The target is an FtsK gamma domain-containing protein from Candidatus Saccharibacteria.

Target sequence: MVAQPVQLDGKGGVVMDLSEGGDDKFKDAVRVVVERRKASTSMLQTRLGIGYQRAARIIEEMEERGIIGPQNGSKPRDVLISSPEELDELLAES

Starting nanobody, numbered sequentially along the chain: QVQLQESGGGLVQAGGSLRLSCTASGRLFRFYAMGWFRQAPGKEREFVATVQWTNGSTDYADSVKGRFTISRDNAKNTVYLQMNSLKPEDTAVYYCAALDPLRPLRPSNFQYWGQGTQVTVSS

The two are predicted to dock like this:
């Protein structure tokens, strides 16, 4: 029995767990970022009707999961999923 | 939409080493978190190791820490499990698994599974 899968707590490893009260806007946010080719907190605030801290946490999680590139000074972050179609393929959606 | 195939299993004496490989189909491999799981006869499948989506953090079951190392090579669409200091208790079928980057990293969320490779550790 695996009694304590501590990696699911989120304290030592960073995984947004939507099923355990993670951010329910995360998938919507990823789709907006991929469609707009832009990963910015202000855009997520406006498009999703969320506050700054929530948008910032979502952006940080996208970077950790390889959806967007790292912060690059004043330059835009790279959006690493190339299209909405590629996102659908990752999610096995049609 | 990823197909996984394990290899490298076999019979090895206690204290020995094996390296498992898992190759994946598709051009989107780099976006998946990868993991190894194992199942001994009559037991439930258990978590062994994960490597996160971006060549990032690794995590291990307590029973294998310090002995097993997970790694990935995105250019080759391959994830590895280096198993050192093997014990008879490590005898199991080992499965490679993958998880898309929009799901939480939990053992129960892994979506795609290989067919497994047998590892047998004799005393």
């Amino acid at each position: 029995m695996v009694a304590q899968p501590v990696q699911l707590d989120g304290k030592g490893g960073v995984v947004m767990d939507l099923s355990e009260g993670g951010d329910d806007k995360f998938k919507d946010a990823v789709r907006v970022v991929v469609e707009r080719r832009k990963a910015s907190t202000s855009m997520l605030q406006t498009r999703l009707g969320i506050g700054y801290q929530r948008a910032a946490r979502i952006i940080e999680e996208m970077e950790e999961r390889g959806i967007i590139g790292p912060q690059n000074g004043s330059k835009p972050r790279d959006v690493l999923i190339s299209s909405p179609e590629e996102l659908d393929e990752l999610l096995a959606e049609s | 939409q990823v197909q996984l195939q394990e290899s490298g299993g076999g019979l090895v004496q206690a204290g020995g080493s094996l390296r498992l490989s898992c190759t994946a189909s598709g051009r989107l491999f780099r976006f998946y978190a990868m993991g190894w799981f194992r199942q001994a006869p009559g037991k439930e499948r258990e978590f062994v190791a994960t490597v996160q989506w971006t060549n990032g953090s690794t995590d291990y079951a307590d029973s294998v820490k310090g002995r097993f190392t997970i790694s990935r090579d995105n250019a080759k669409n391959t994830v590895y499990l280096q198993m050192n200091s093997l014990k008879p208790e490590d005898t199991a079928v080992y499965y490679c698994a993958a998880l898309d980057p929009l799901r939480p990293l939990r053992p129960s969320n892994f979506q795609y599974w290989g067919q497994g490779t047998q590892v047998t550790v004799s005393s």

Every structure and every effect on binding described here is predicted by computer, not measured.

## Mutant 1

What does F31L+D100S+P104L do to the starting nanobody?

Prediction: It comes out ahead and becomes the incumbent, on which further substitutions are made. L104 rests against target E20, where proline only grazed the target, while L31 loosens the former hold on target L80, I81 and L90. The binder repositions, and its R30 and Y32 gain bonds to target E86 and E93, respectively. Removing D100's charge beside the target's hydrophobic L90 and L91 may help, but no substitution is tested alone.

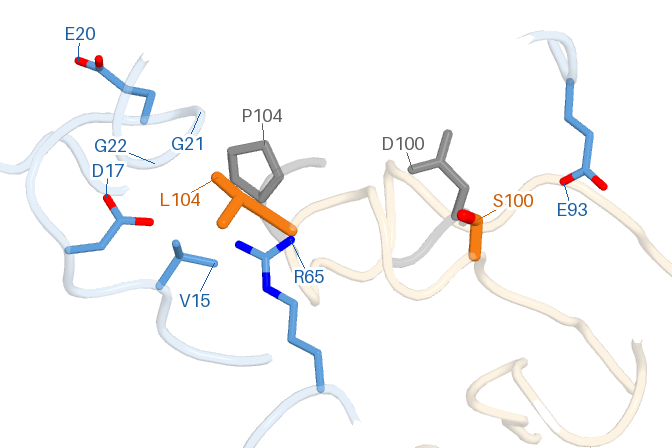
P104L and D100S near target E20, R65 and E93, with old side chains gray, new ones orange and target residues blue. In every panel, a dashed line is a polar contact in that particular model; the discussion ignores those that don't recur across predictions.

## Mutant 2

How does R27K+R30K+L102W compare with mutant 1?

Prediction: It is expected to be a much weaker binder. K27 keeps the salt bridge to target E89, but K30 loses arginine's bonds to target L80, S82 and E86. W102 reaches more of the target's hydrophobic surface, including F26 and V30, yet binder Y32 slips off target L90. The bulky ring may gain its contacts at its neighbors' expense.

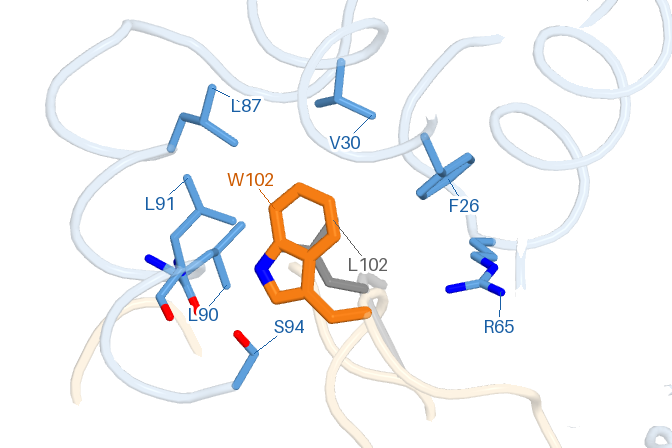
L102W among target F26, V30, L87, L90 and L91.

## Mutant 3

What happens when mutant 1 receives T54S+R106H?

Prediction: The pair comes out ahead and is carried forward. R106 had no stable partner, whereas H106 lies against target D17 and hydrogen-bonds to it. As the binder resettles, its P101 also meets target R65 and I67. S54 skims target G66 and L80 just as threonine did, so histidine, a compact hydrogen-bond donor, seems the likelier contributor.

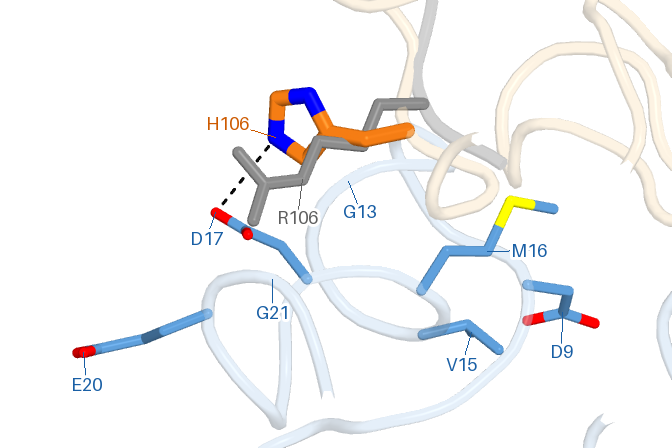
R106H beside target M16, D17 and E20.

## Mutant 4

With mutant 3 as the incumbent, how does P101S+R103D fare?

Prediction: It falls far behind, and the binder cannot be placed reliably. P101 had nestled against target R65, I67 and L90, with a backbone hydrogen bond to R65. Serine probably makes this part of the binder's CDR3 loop more flexible and less hydrophobic, while D103 would bring negative charge near target E93.

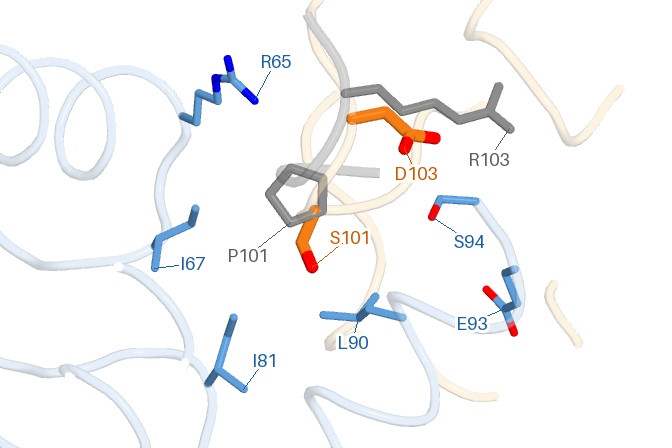
P101S+R103D overlaid on the earlier pose, near target R65, I67, L90 and E93.

## Mutant 5

What is the effect of R30Q+P101L?

Prediction: A much weaker binder is expected. No dependable arrangement emerges, so only the old contacts offer clues. Binder R30 has no lasting partner in the incumbent, which casts suspicion on losing proline's fit against target R65, I67 and L90, although R30Q may contribute.

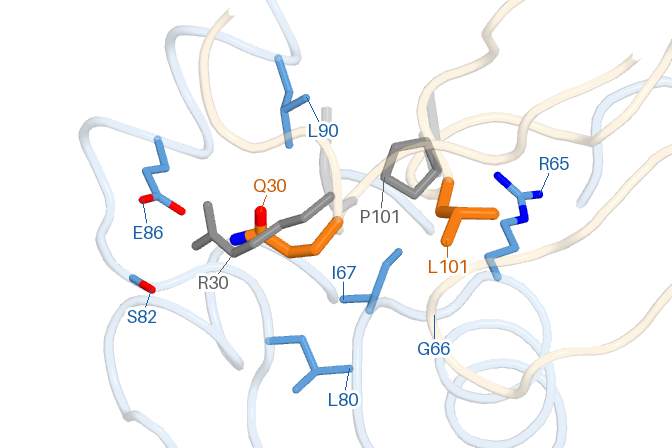
R30Q+P101L superimposed on the earlier pose, with target R65, I67, E86 and L90.

## Mutant 6

Where does Y32N+L105W stand against the incumbent?

Prediction: It comes out far behind, with its position on the target uncertain. Y32 had covered target L90 and hydrogen-bonded to target E93, and asparagine is probably too short to do both. L105 had leaned on target M16, where tryptophan may not fit. Either substitution could be responsible.

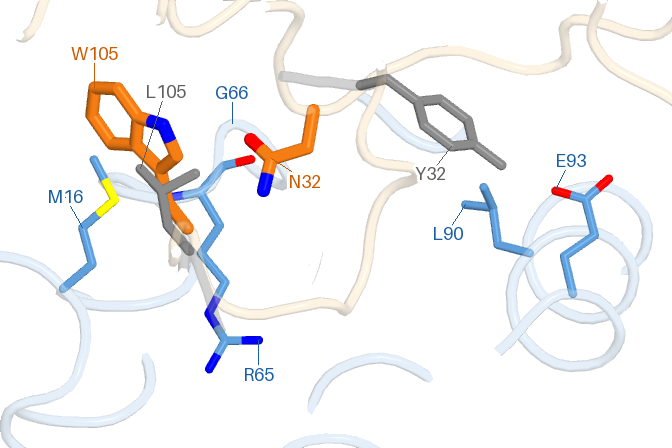
Y32N+L105W placed on the earlier pose, beside target M16, L90 and E93.

## Mutant 7

Does S54Y+P101V help or hurt?

Prediction: This mutant is expected to be a weaker binder. Y54 spreads over target G69, P70 and L80, where serine made only glancing contact. V101 stays against target R65 and I67 but loses proline's backbone hydrogen bond to R65 and its contact with target L90. Those losses may outweigh the ring's added surface.

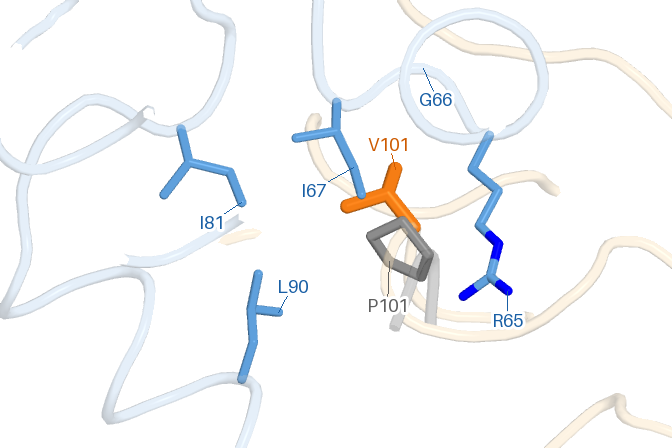
P101V next to target R65, I67 and L90.

## Mutant 8

What follows from P101L+R103F?

Prediction: It comes out behind the incumbent. L101 retains the backbone bond to target R65 and the contact with I67, but leaves L90. F103 settles against target K27 and S94, where arginine was only loosely engaged. The binder moves, however, and its H106 no longer rests on target D17, suggesting that the new contacts compromise the loop's wider fit.

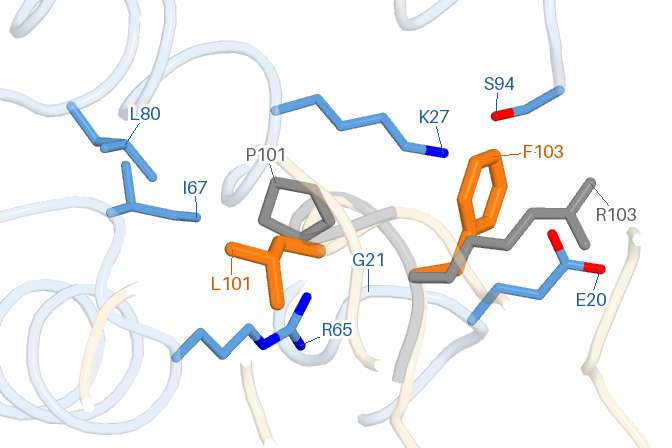
P101L+R103F with target K27, R65, I67 and S94.

## Mutant 9

How does the incumbent respond to P101I+H106W?

Prediction: Expected binding is much weaker. Of proline's partners, I101 keeps only target I67. W106 trades histidine's hydrogen bond to target D17 for hydrophobic contact with target V6 and V15, and binder Y112 loses its bond to target E93. The greasier side chains apparently cannot make up for these polar links.

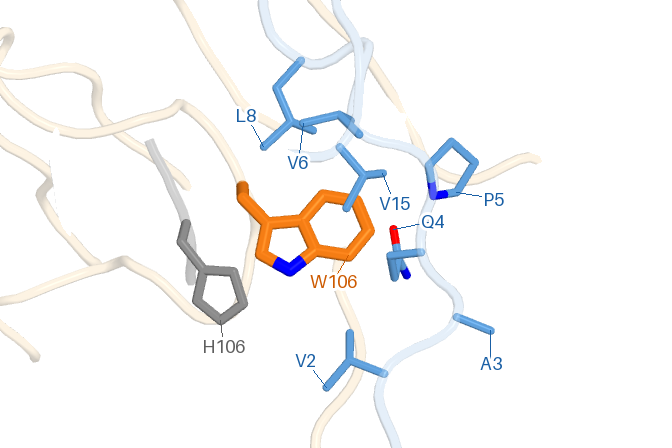
H106W near target P5, V6 and V15.

## Mutant 10

What does S100N+L104P do to mutant 3?

Prediction: It is expected to be a stronger binder and becomes the incumbent. Serine only brushed target L90, whereas the longer asparagine hydrogen-bonds to that residue's backbone and lies against target S94. The restored P104 makes only light contact but may shape the loop. The binder also shifts, bringing its Q52 and S57 onto target V14 and G13, respectively. Neither substitution can take sole credit.

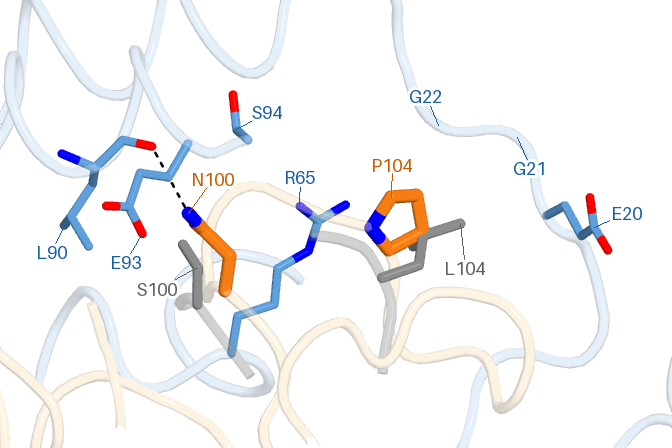
S100N+L104P beside target G21, R65, L90 and S94.

## Mutant 11

Built on mutant 10, how does S54E+L102D+R103L fare?

Prediction: It comes out far behind, with no trustworthy placement. L102 had sat among target V30, L87, L90 and L91, a hydrophobic patch where burying aspartate should be costly. The backbones of L102 and R103 had also bonded to target R65. L102D is a plausible cause, though its companions may add to the loss.

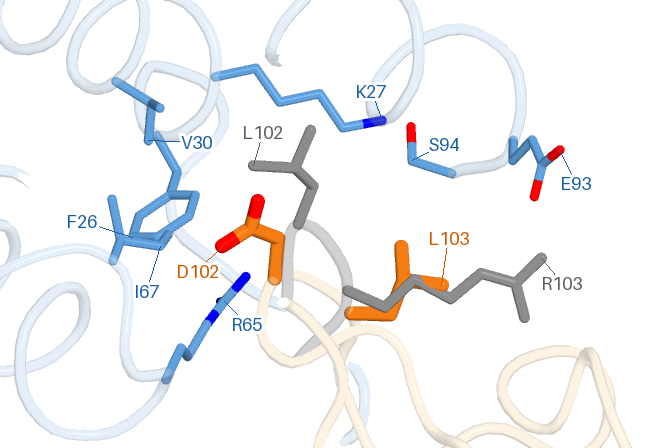
L102D and R103L mapped onto the earlier pose, near target F26, V30 and R65.

## Mutant 12

What is the outcome of P101D+L102E+S108N?

Prediction: A far weaker binder is expected, and its bound arrangement is unresolved. Adjacent acids replace the binder residues that covered target I67, L90 and L91. They would probably repel each other and resist leaving water for that nonpolar surface. Binder S108 had no persistent contact to lose.

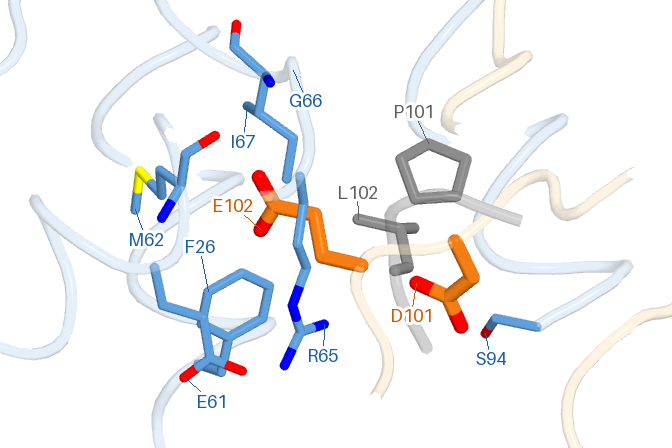
P101D and L102E overlaid on the earlier pose, with target F26, R65 and I67.

## Mutant 13

Which way does P107L+S108A move the design?

Prediction: It comes out behind. P107 had rested on target V6 and M16, while L107 instead meets target L8 and D9, pairing backbones with L8. Position 108 stays unengaged. Binder R30 gains bonds, but binder Q52 and S57 lose target V14 and G13, so proline may better support contact with the target's N-terminal stretch.

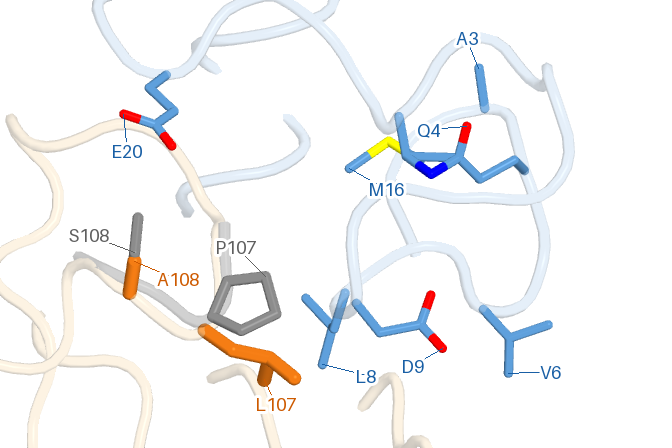
P107L+S108A near target V6, L8, D9 and M16.

## Mutant 14

How does N100G+H106R compare with the incumbent?

Prediction: It is expected to bind much more weakly. Glycine gives up asparagine's hydrogen bond to the target L90 backbone and may loosen the loop. R106 exchanges histidine's contact with target L18 for M16 and E20. The result fits a preference for N100 and H106 without separating their effects.

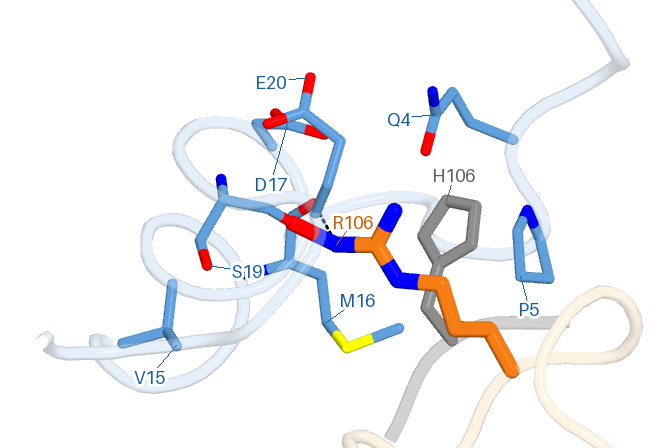
H106R beside target M16, D17 and E20.

## Mutant 15

What comes of N100D+Y112N?

Prediction: The mutant lands far behind. Aspartate resembles asparagine in shape but lacks its amide donor, and the bond to the target L90 backbone disappears. The short N112 also loses tyrosine's hydrogen bond to target E93. Both losses plausibly loosen the hold on the target's C-terminal helix.

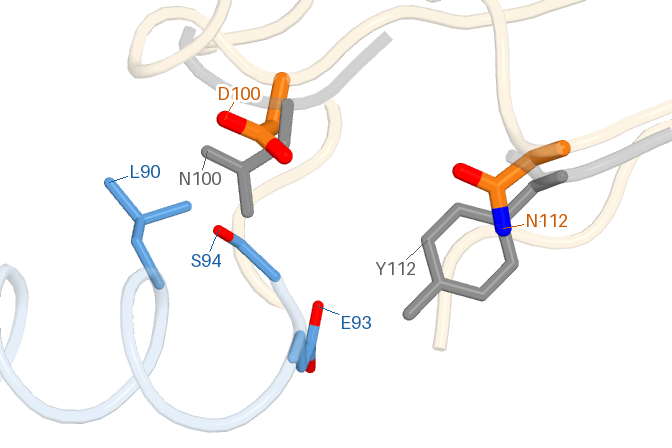
N100D+Y112N with target L90, E93 and S94.

## Mutant 16

How does Y32I+N55R+S108N perform?

Prediction: It comes out far behind the incumbent. R55 forms salt bridges with target E60 and E64, where asparagine merely grazed E63, and N108 brushes target P5. But I32 lies against target R65, abandoning tyrosine's contacts with target L90 and E93. The new charge pairs may draw the binder into a less favorable position.

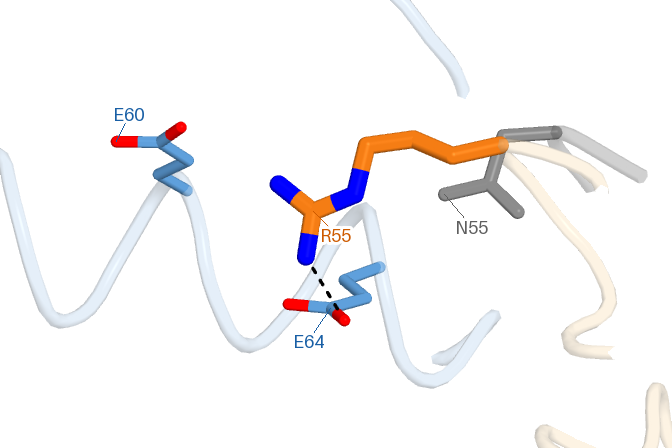
N55R near target E60 and E64, with the old binder superimposed on the new pose.

## The resulting design

Mutant 10 is the best overall and comes out far ahead of the starting nanobody in the prediction. Its net substitutions are F31L+T54S+D100N+R106H, since position 104 returns to proline.

Final sequence: QVQLQESGGGLVQAGGSLRLSCTASGRLFRLYAMGWFRQAPGKEREFVATVQWSNGSTDYADSVKGRFTISRDNAKNTVYLQMNSLKPEDTAVYYCAALNPLRPLHPSNFQYWGQGTQVTVSS

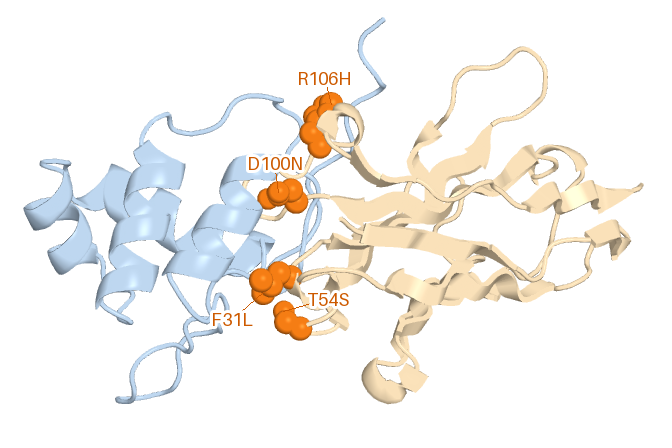
The final complex, with the target pale blue, the binder pale orange and side chains that differ from the start as orange spheres.

## What this target wants

The predictions favor a CDR3 that combines hydrophobic fit with backbone hydrogen bonds. Binder P101 covers target I67 and L90, binder L102 sits among target V30, L87, L90 and L91, and the binder backbone from 101 to 103 bonds to target R65.

Along the target's C-terminal helix, they favor hydrogen-bond donors with enough reach: asparagine at binder position 100 for the L90 backbone, and tyrosines at 32 and 112 for E93. The target's N-terminal stretch, including V6, M16 and L18, is best served by binder L105, H106 and P107.

The predictions argue against acids at binder positions 100 to 103 and against replacing P101 or Y32, though these substitutions always come with others. They also discourage adding bulk merely to gain contact, since every mutant with tryptophan at 102, 105 or 106 comes out far behind.